Interviewer: The target is a DUF4164 family protein from Neoroseomonas oryzicola: MTEQSEPGAPARLDWLELSEDLQAVVDASRDVATAVDRLTAEHDRLGGTNDARQLQEALDNANQNLASAADALDRATRRLSEKAVAIVGLALDAEHGRM

The starting binder is: VSEEEFERAEARFARAFVRVVLGEGDEDEFLEAEAALVEAQTGEPPDPEEARRRFERTRRVGFRLLPPSLRREIRRRLA

A model of the two together, with the target as the first chain:
């Protein structure tokens, strides 16, 4: 494996690196699901409470965590999609037998 | 020769990967191509269970990676 890449030259497919990007999307999806569960639990706990200010702060914190997880998922997905498009190019080149 | 072998493994894998992303992938085809590419990259065959997990992640996540219009175009060109 070379430590240097030439600018502008097509890079070899690094599937193990790409598989780490796949794992990042899976992990980010799990983080979003966890944030949704926590927000739902906080919302359920708000029923009947007398201290709305403290509960609103807890809901704001949970909403902020959800927004952060969703953003991380979006960024990980975009990185993976860019690499997937590059792989599409490799598959199309191989199909057409470019010399 | 080693470079040619890597390029063949790369092309075979790229095709299998695209089919999985399009929702049309065959598990055996993917795992065979993935094993050849991993061995070409690392010098060792992959752990079969790890390879199966990477296939499942690719199938699950991959459906969301390409816009519908691009998916239709790819299907037309690779058909």
């Amino acid at each position: 494996m070379t430590e240097q890449s030439e600018p502008g030259a097509p890079a070899r497919l690094d599937w193990l690196e790409l598989s780490e990007d796949l794992q990042a999307v899976v992990d980010a999806s799990r983080d979003v699901a966890t944030a949704v569960d926590r927000l739902t639990a906080e919302h359920d706990r708000l029923g009947g409470t007398n201290d709305a200010r403290q509960l609103q702060e807890a809901l704001d914190n949970a909403n902020q965590n959800l927004a952060s997880a969703a953003d991380a998922l979006d960024r990980a997905t975009r990185r993976l999609s860019e690499k997937a498009v590059a792989i599409v190019g490799l598959a199309l080149d191989a199909e057409h037998g470019r010399m | 020769v080693s470079e040619e072998e890597f390029e063949r493994a790369e092309a075979r894998f790229a095709r299998a990967f695209v089919r999985v992303v399009l929702g049309e992938g065959d598990e055996d085809e993917f795992l065979e191509a993935e094993a050849a590419l991993v061995e070409a990259q690392t010098g060792e065959p992959p752990d079969p269970e790890e390879a199966r997990r990477r296939f499942e992640r690719t199938r699950r996540v991959g459906f969301r990676l390409l816009p519908p219009s691009l998916r239709r175009e790819i299907r037309r060109r690779l058909a």

Designer: All structures and binding changes here are computational predictions, not observations.

Interviewer: In the first trial, is p.Glu10Arg/p.Gln41Tyr predicted to bind better or worse than the starting binder?

Designer: Far worse, with no reliable pose. In the starting binder, Glu10 in helix 1 hydrogen-bonds to the backbone of target Leu13, and Gln41 in helix 2 to target Asp14 and the Trp15 backbone. Larger replacements may disrupt these bonds, though either mutation could be responsible.

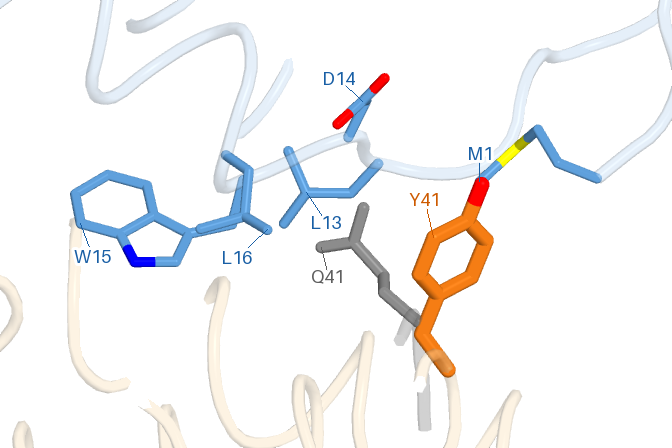
The p.Gln41Tyr mutation overlaid on the earlier pose near target Leu13, Asp14 and Trp15, with the old side chain gray, the new one orange and target residues blue. These views use one predicted model apiece and draw its polar contacts as dashes; a bond that most other predictions lack is treated as absent in the text.

Interviewer: Would p.Pro48Glu/p.Leu66Phe strengthen the modelled grip?

Designer: Yes, and this becomes the running best. The binder's loop residue Leu66 only grazes target Ala84, Val85 and Val88, whereas phenylalanine packs against them, plausibly covering that hydrophobic patch better. Position 48 in helix 3 has no lasting contact either way, but its contribution cannot be separated.

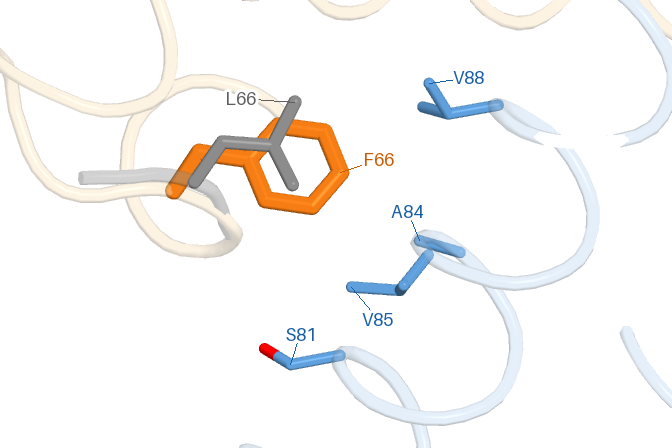
The p.Leu66Phe mutation beside target Ala84, Val85 and Val88.

Interviewer: Is p.Thr42Leu a predicted gain, a loss or neutral?

Designer: A gain, and it is carried forward. Thr42 in binder helix 2 makes no steady contact, while leucine reaches target Trp15 and Leu16. The longer, nonpolar side chain probably helps bury them.

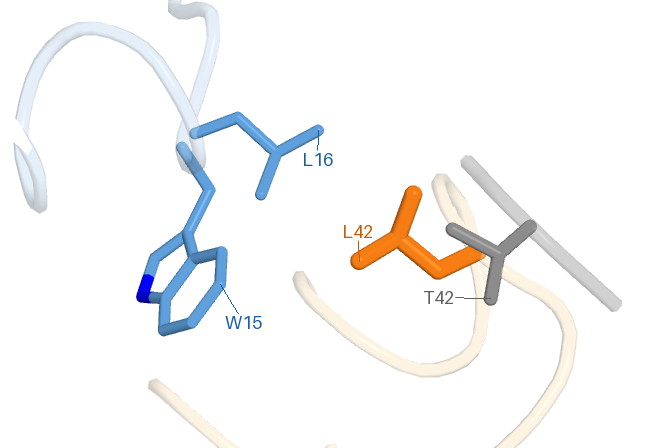
The p.Thr42Leu mutation beside target Trp15 and Leu16.

Interviewer: After p.Val61Gln/p.Phe66Val, does predicted binding go down?

Designer: Yes, so the running best stays. Binder position 61 in helix 3 trades target Val25 for Leu22 and Val26, putting a polar amide among hydrophobic groups. Valine at 66 only brushes target Val88, and the pose shifts. Losing the ring's coverage may explain part of the drop.

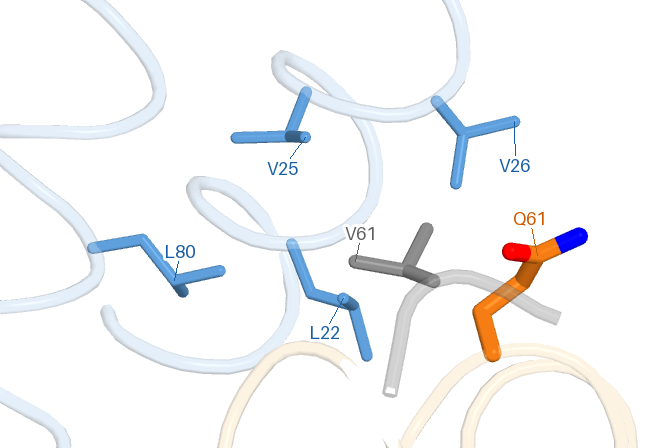
The p.Val61Gln mutation near target Leu22, Val25 and Val26.

Interviewer: Should p.Phe13Tyr/p.Thr58Phe bind better or worse than the running best?

Designer: Better, by prediction, and both mutations are kept. In binder helix 1, Tyr13 retains target Leu13 and Leu18 and adds Trp15. In helix 3, Thr58 hardly reaches target Leu22, but phenylalanine rests on both Leu18 and Leu22. Either ring could be improving the hydrophobic fit.

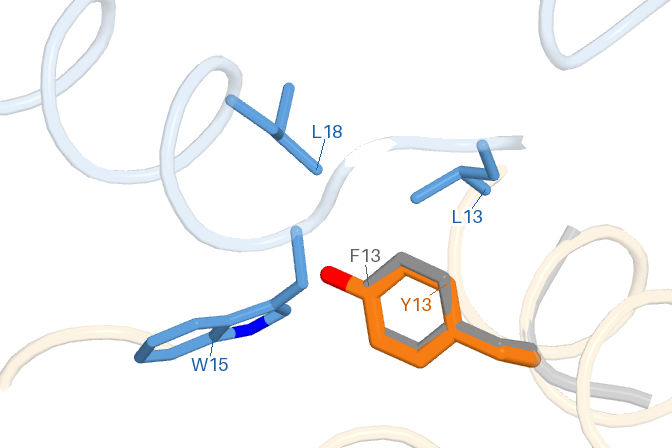
The p.Phe13Tyr mutation among target Leu13, Trp15 and Leu18.

Interviewer: Would p.Tyr13Leu/p.Ile74Phe tighten the predicted hold?

Designer: No, it weakens greatly, and no dependable pose emerges. The binder loses the ring lying against target Leu13, Trp15 and Leu18, and gains bulk in helix 4, where Ile74 meets target Val88. A gap at one site or crowding at the other is plausible.

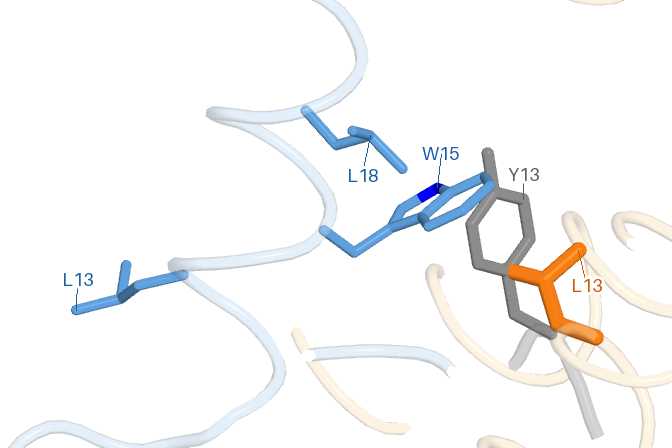
The p.Tyr13Leu mutation with target Leu13, Trp15 and Leu18.

Interviewer: How does the prediction classify p.Arg54Lys?

Designer: As a large loss. Arg54 in binder helix 3 lies against target Trp15 and Leu22, while lysine instead hydrogen-bonds to target Ser19. The salt bridge from binder Arg15 to target Glu95 also goes. Both side chains are positive, so arginine's flat guanidinium group and longer reach probably matter more than charge.

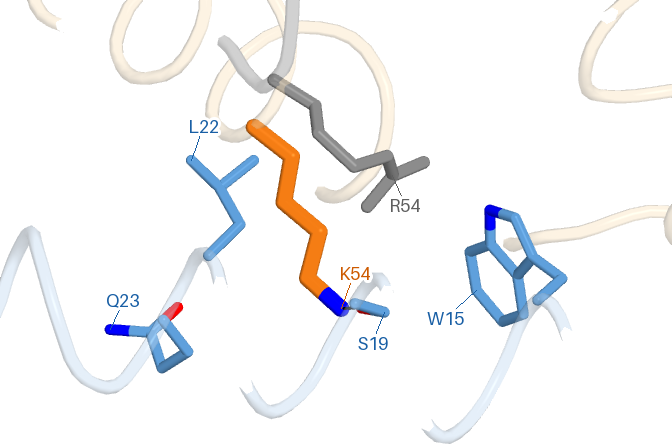
The p.Arg54Lys mutation near target Trp15, Ser19 and Leu22.

Interviewer: Does computed binding fall with p.Tyr13Phe/p.Val61Ala?

Designer: Yes, steeply. Binder Phe13 keeps target Leu13 and Trp15 but loses Leu18. Ala61 touches target Leu22, where valine skims Leu22, Val25 and Leu80. These modest changes do not explain so large a fall, and the pairing leaves the value of tyrosine's hydroxyl unresolved.

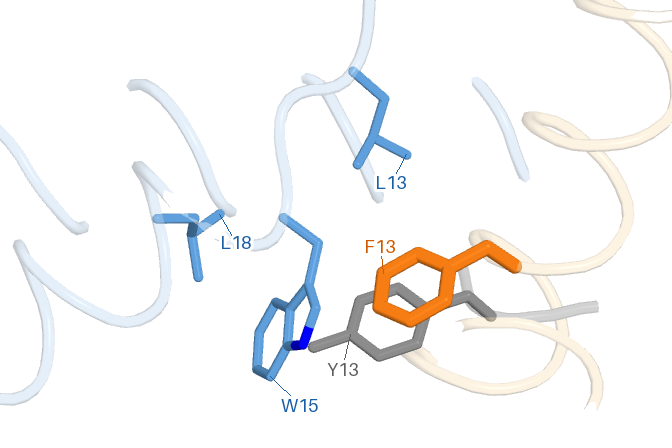
The p.Tyr13Phe mutation beside target Leu13, Trp15 and Leu18.

Interviewer: Is p.Phe58Tyr/p.Arg64Leu expected to bind better or worse?

Designer: Much worse. Binder Tyr58 gives up target Leu18 and hydrogen-bonds to the Ser19 backbone. Also in helix 3, position 64 goes from grazing target Thr77 to packing against Val25 and Val26. The pose moves, and binder Glu10 loses its bond to target Leu13. The new contacts seem to come at the expense of the established fit.

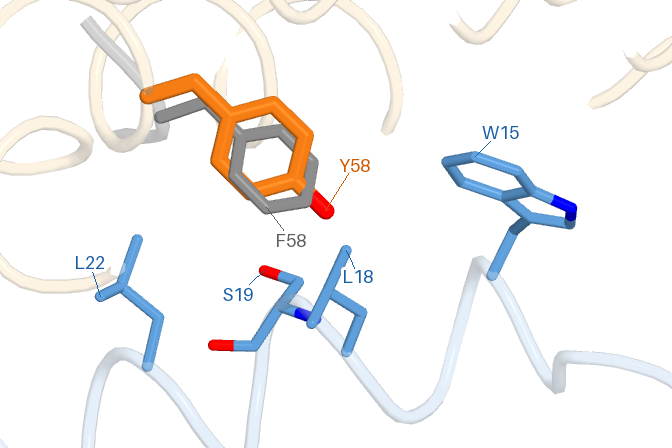
The p.Phe58Tyr mutation near target Leu18, Ser19 and Leu22, with the old binder overlaid on the new pose.

Interviewer: Would p.Glu7Lys/p.Arg64Lys strengthen the grip?

Designer: No, predicted binding stays roughly level, and the running best stands. Reversing the charge at position 7 in binder helix 1 removes a salt bridge to target Arg12, while Lys64 skims target Thr77 just as arginine does. That bridge appears dispensable.

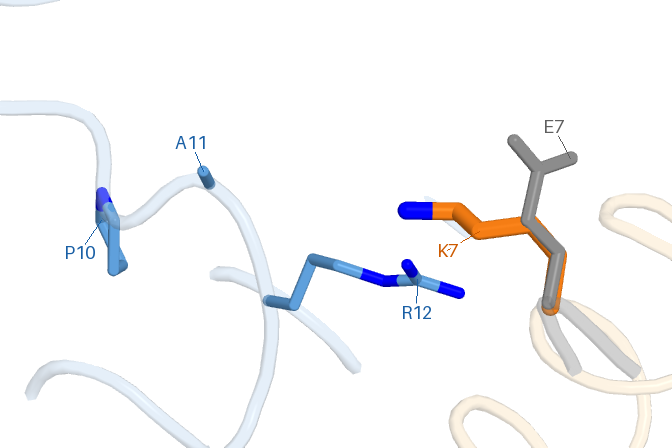
The p.Glu7Lys mutation near target Arg12.

Interviewer: Gain, loss or neutral for p.Ala14Phe?

Designer: A large predicted loss, without a trustworthy pose. Ala14 in binder helix 1 sits against target Leu90 and Ala91. Where helices approach that closely, a methyl group fits but a ring probably cannot.

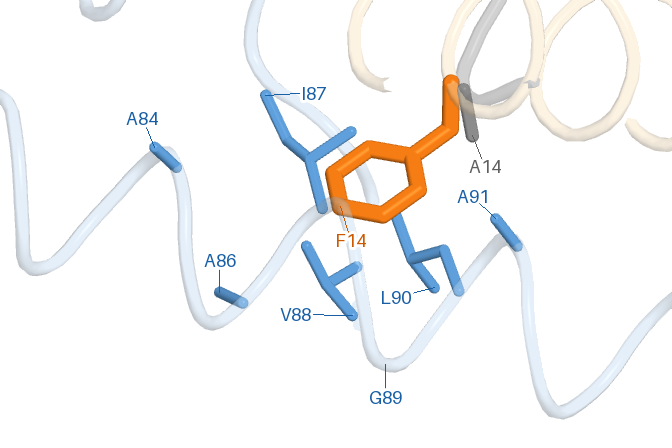
The p.Ala14Phe mutation overlaid on the earlier pose near target Ile87, Leu90 and Ala91.

Interviewer: Does p.Ile74Val/p.Leu78Asp lower the predicted binding?

Designer: Yes, it goes down. Both sit in binder helix 4. The shorter Val74 scarcely reaches target Val88, and Asp78 abandons leucine's contacts with target Ala91 and Leu92. A carboxylate is a poor partner for those nonpolar groups, though both mutations reduce packing.

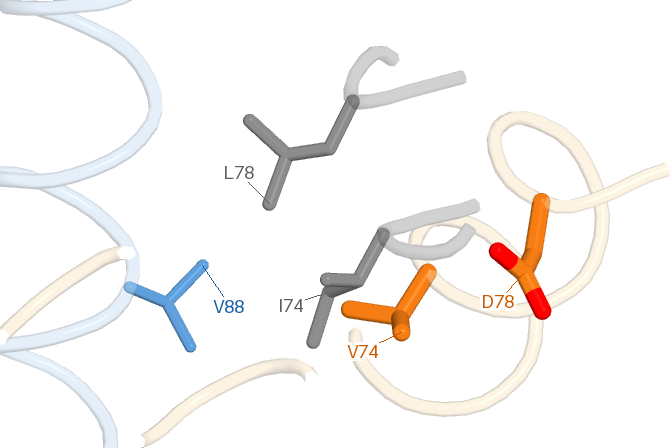
The p.Ile74Val/p.Leu78Asp mutations with target Val88, the old binder overlaid on the new pose.

Interviewer: Does the model put p.Glu3Gln above or below the running best?

Designer: Neither; it is about the same and is not adopted. Glu3, near the start of binder helix 1, forms a salt bridge with target Arg12 that neutral glutamine cannot. Exposed charge pairs often contribute little because water competes for them, which may apply here.

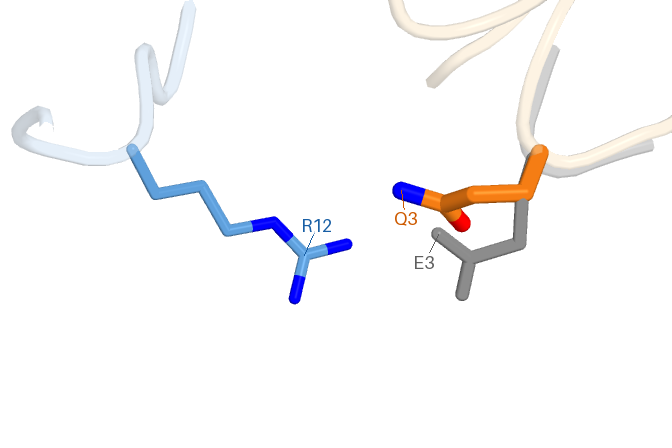
The p.Glu3Gln mutation near target Arg12.

Interviewer: Would p.Arg57Asp/p.Arg64Gln improve the computed grip?

Designer: No, it stays about where it was, and neither is kept. Asp57 in binder helix 3 contacts target Leu22 and Val26 as arginine does, and Gln64 still brushes target Thr77. Neither position seems to need positive charge. Binder Arg15 also loses its bridge to target Glu95 without evident cost.

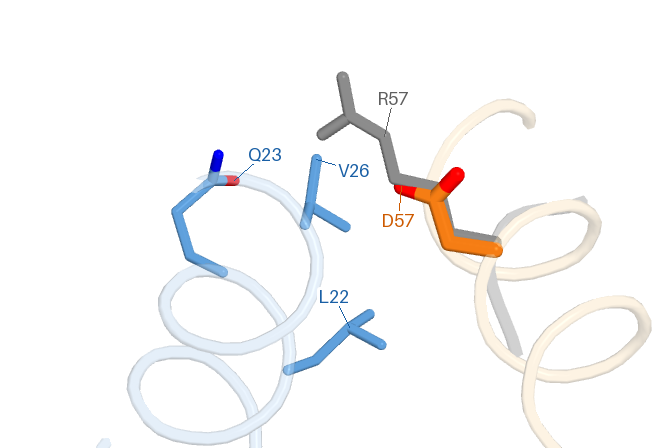
The p.Arg57Asp mutation beside target Leu22, Gln23 and Val26.

Interviewer: Which predicted label fits p.Glu3Asp/p.Phe6Leu?

Designer: Neutral, so the running best is unchanged. Both shortened side chains in binder helix 1 let go of target Arg12. Binder Glu10 forms a salt bridge with it instead, perhaps compensating, while surrendering its bond to the target Leu13 backbone. That bond therefore does not look essential on its own.

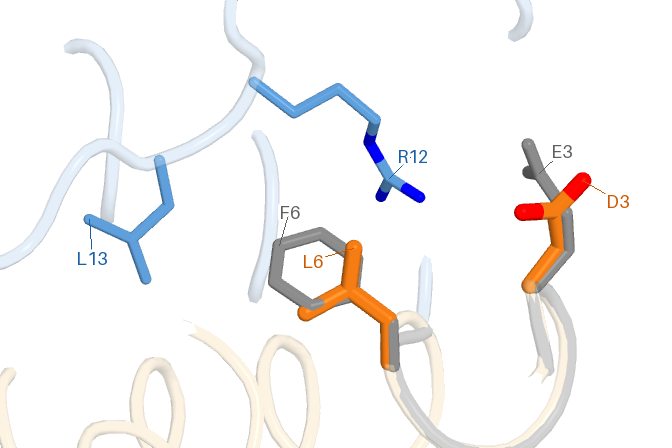
The p.Glu3Asp/p.Phe6Leu mutations near target Arg12 and Leu13.

Interviewer: After p.Glu34Gln, does modelled binding drop?

Designer: Yes, it drops. In binder helix 2, both glutamate and glutamine hydrogen-bond to and lie against target Trp15, so the local contacts do not explain it. A charged acceptor may make the stronger bond. Binder Arg54 and Arg57 also lose target Leu22, and binder Phe58 loses target Leu18.

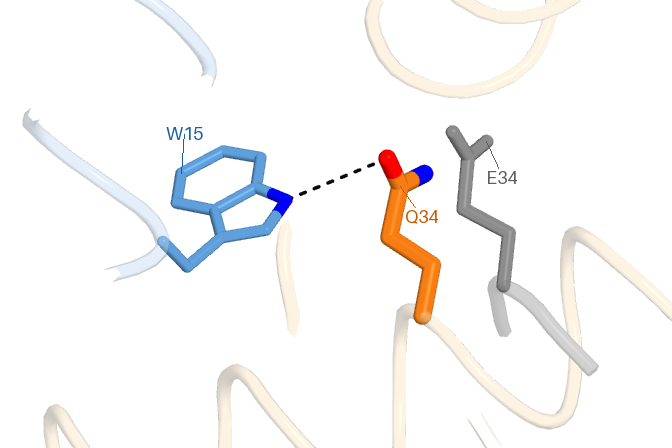
The p.Glu34Gln mutation beside target Trp15.

Interviewer: Is p.Tyr13Leu/p.Glu34Ile predicted to bind better or worse?

Designer: Far worse, with no credible pose. Both original binder residues contact target Trp15. Leucine lacks tyrosine's broad face, and isoleucine's side chain cannot hydrogen-bond, so the tryptophan may lose support from both.

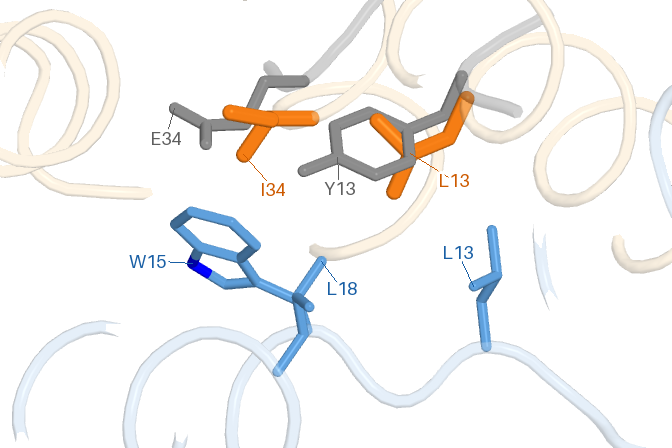
The p.Tyr13Leu/p.Glu34Ile mutations with target Leu13, Trp15 and Leu18.

Interviewer: Would p.Glu7Trp/p.Ile74Arg strengthen the predicted grip?

Designer: No, it weakens sharply, and the pose is uncertain. Binder Glu7's bridge to target Arg12 seemed dispensable earlier, so I suspect tryptophan's bulk, or arginine's charge where binder Ile74 meets the hydrophobic target Val88. This trial cannot distinguish them.

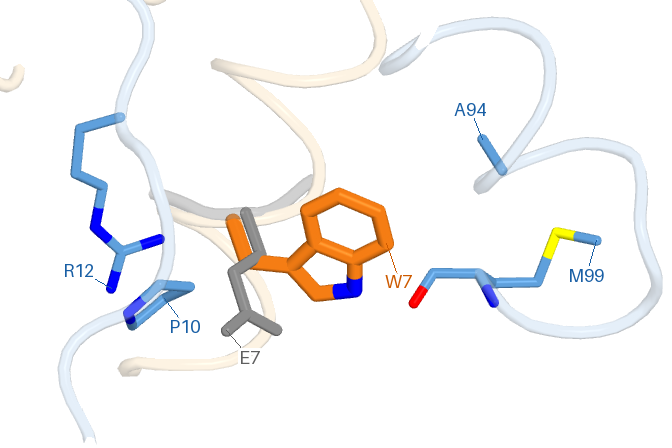
The p.Glu7Trp mutation overlaid on the earlier pose near target Pro10, Arg12 and Ala94.

Interviewer: Which design is best overall?

Designer: The one carrying p.Phe13Tyr/p.Thr42Leu/p.Pro48Glu/p.Thr58Phe/p.Leu66Phe. It has a confidently modelled interface and is predicted to bind far better than the start.

Its sequence is: VSEEEFERAEARYARAFVRVVLGEGDEDEFLEAEAALVEAQLGEPPDEEEARRRFERFRRVGFRLFPPSLRREIRRRLA

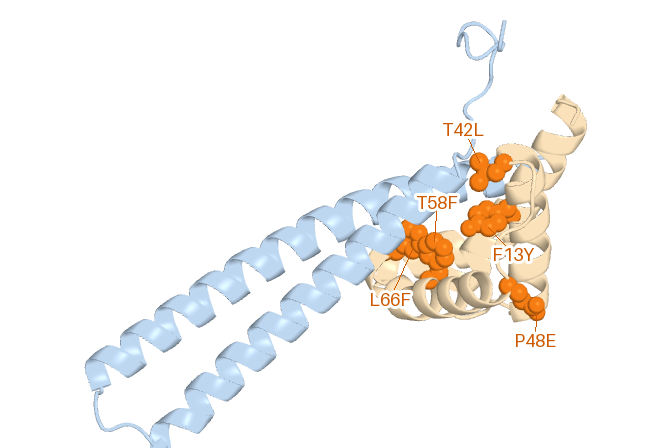
The final complex, with the target pale blue, the binder pale orange and side chains that differ from the start shown as orange spheres.

Interviewer: What does this target want from a binder?

Designer: The predictions favor close coverage of two hydrophobic regions. Around target Leu13, Trp15, Leu18 and Leu22, they favor binder aromatics at 13 and 58, leucine at 42, arginine at 54 and glutamate at 34, with Glu10 and Gln41 meeting the target backbone. Along target Ala84 to Leu92, they favor a small residue at binder position 14, phenylalanine at 66 and aliphatic side chains at 74 and 78, alongside the untested Phe17 and Val18. Many of these preferences rest on paired mutations.

Binder positions 3, 6, 7, 57 and 64 tolerate some substitutions with little predicted change. The predictions argue against bulk at 14, against shrinking or charging the hydrophobic contacts at 66, 74 and 78, and against assuming that similar side chains are interchangeable next to target Trp15.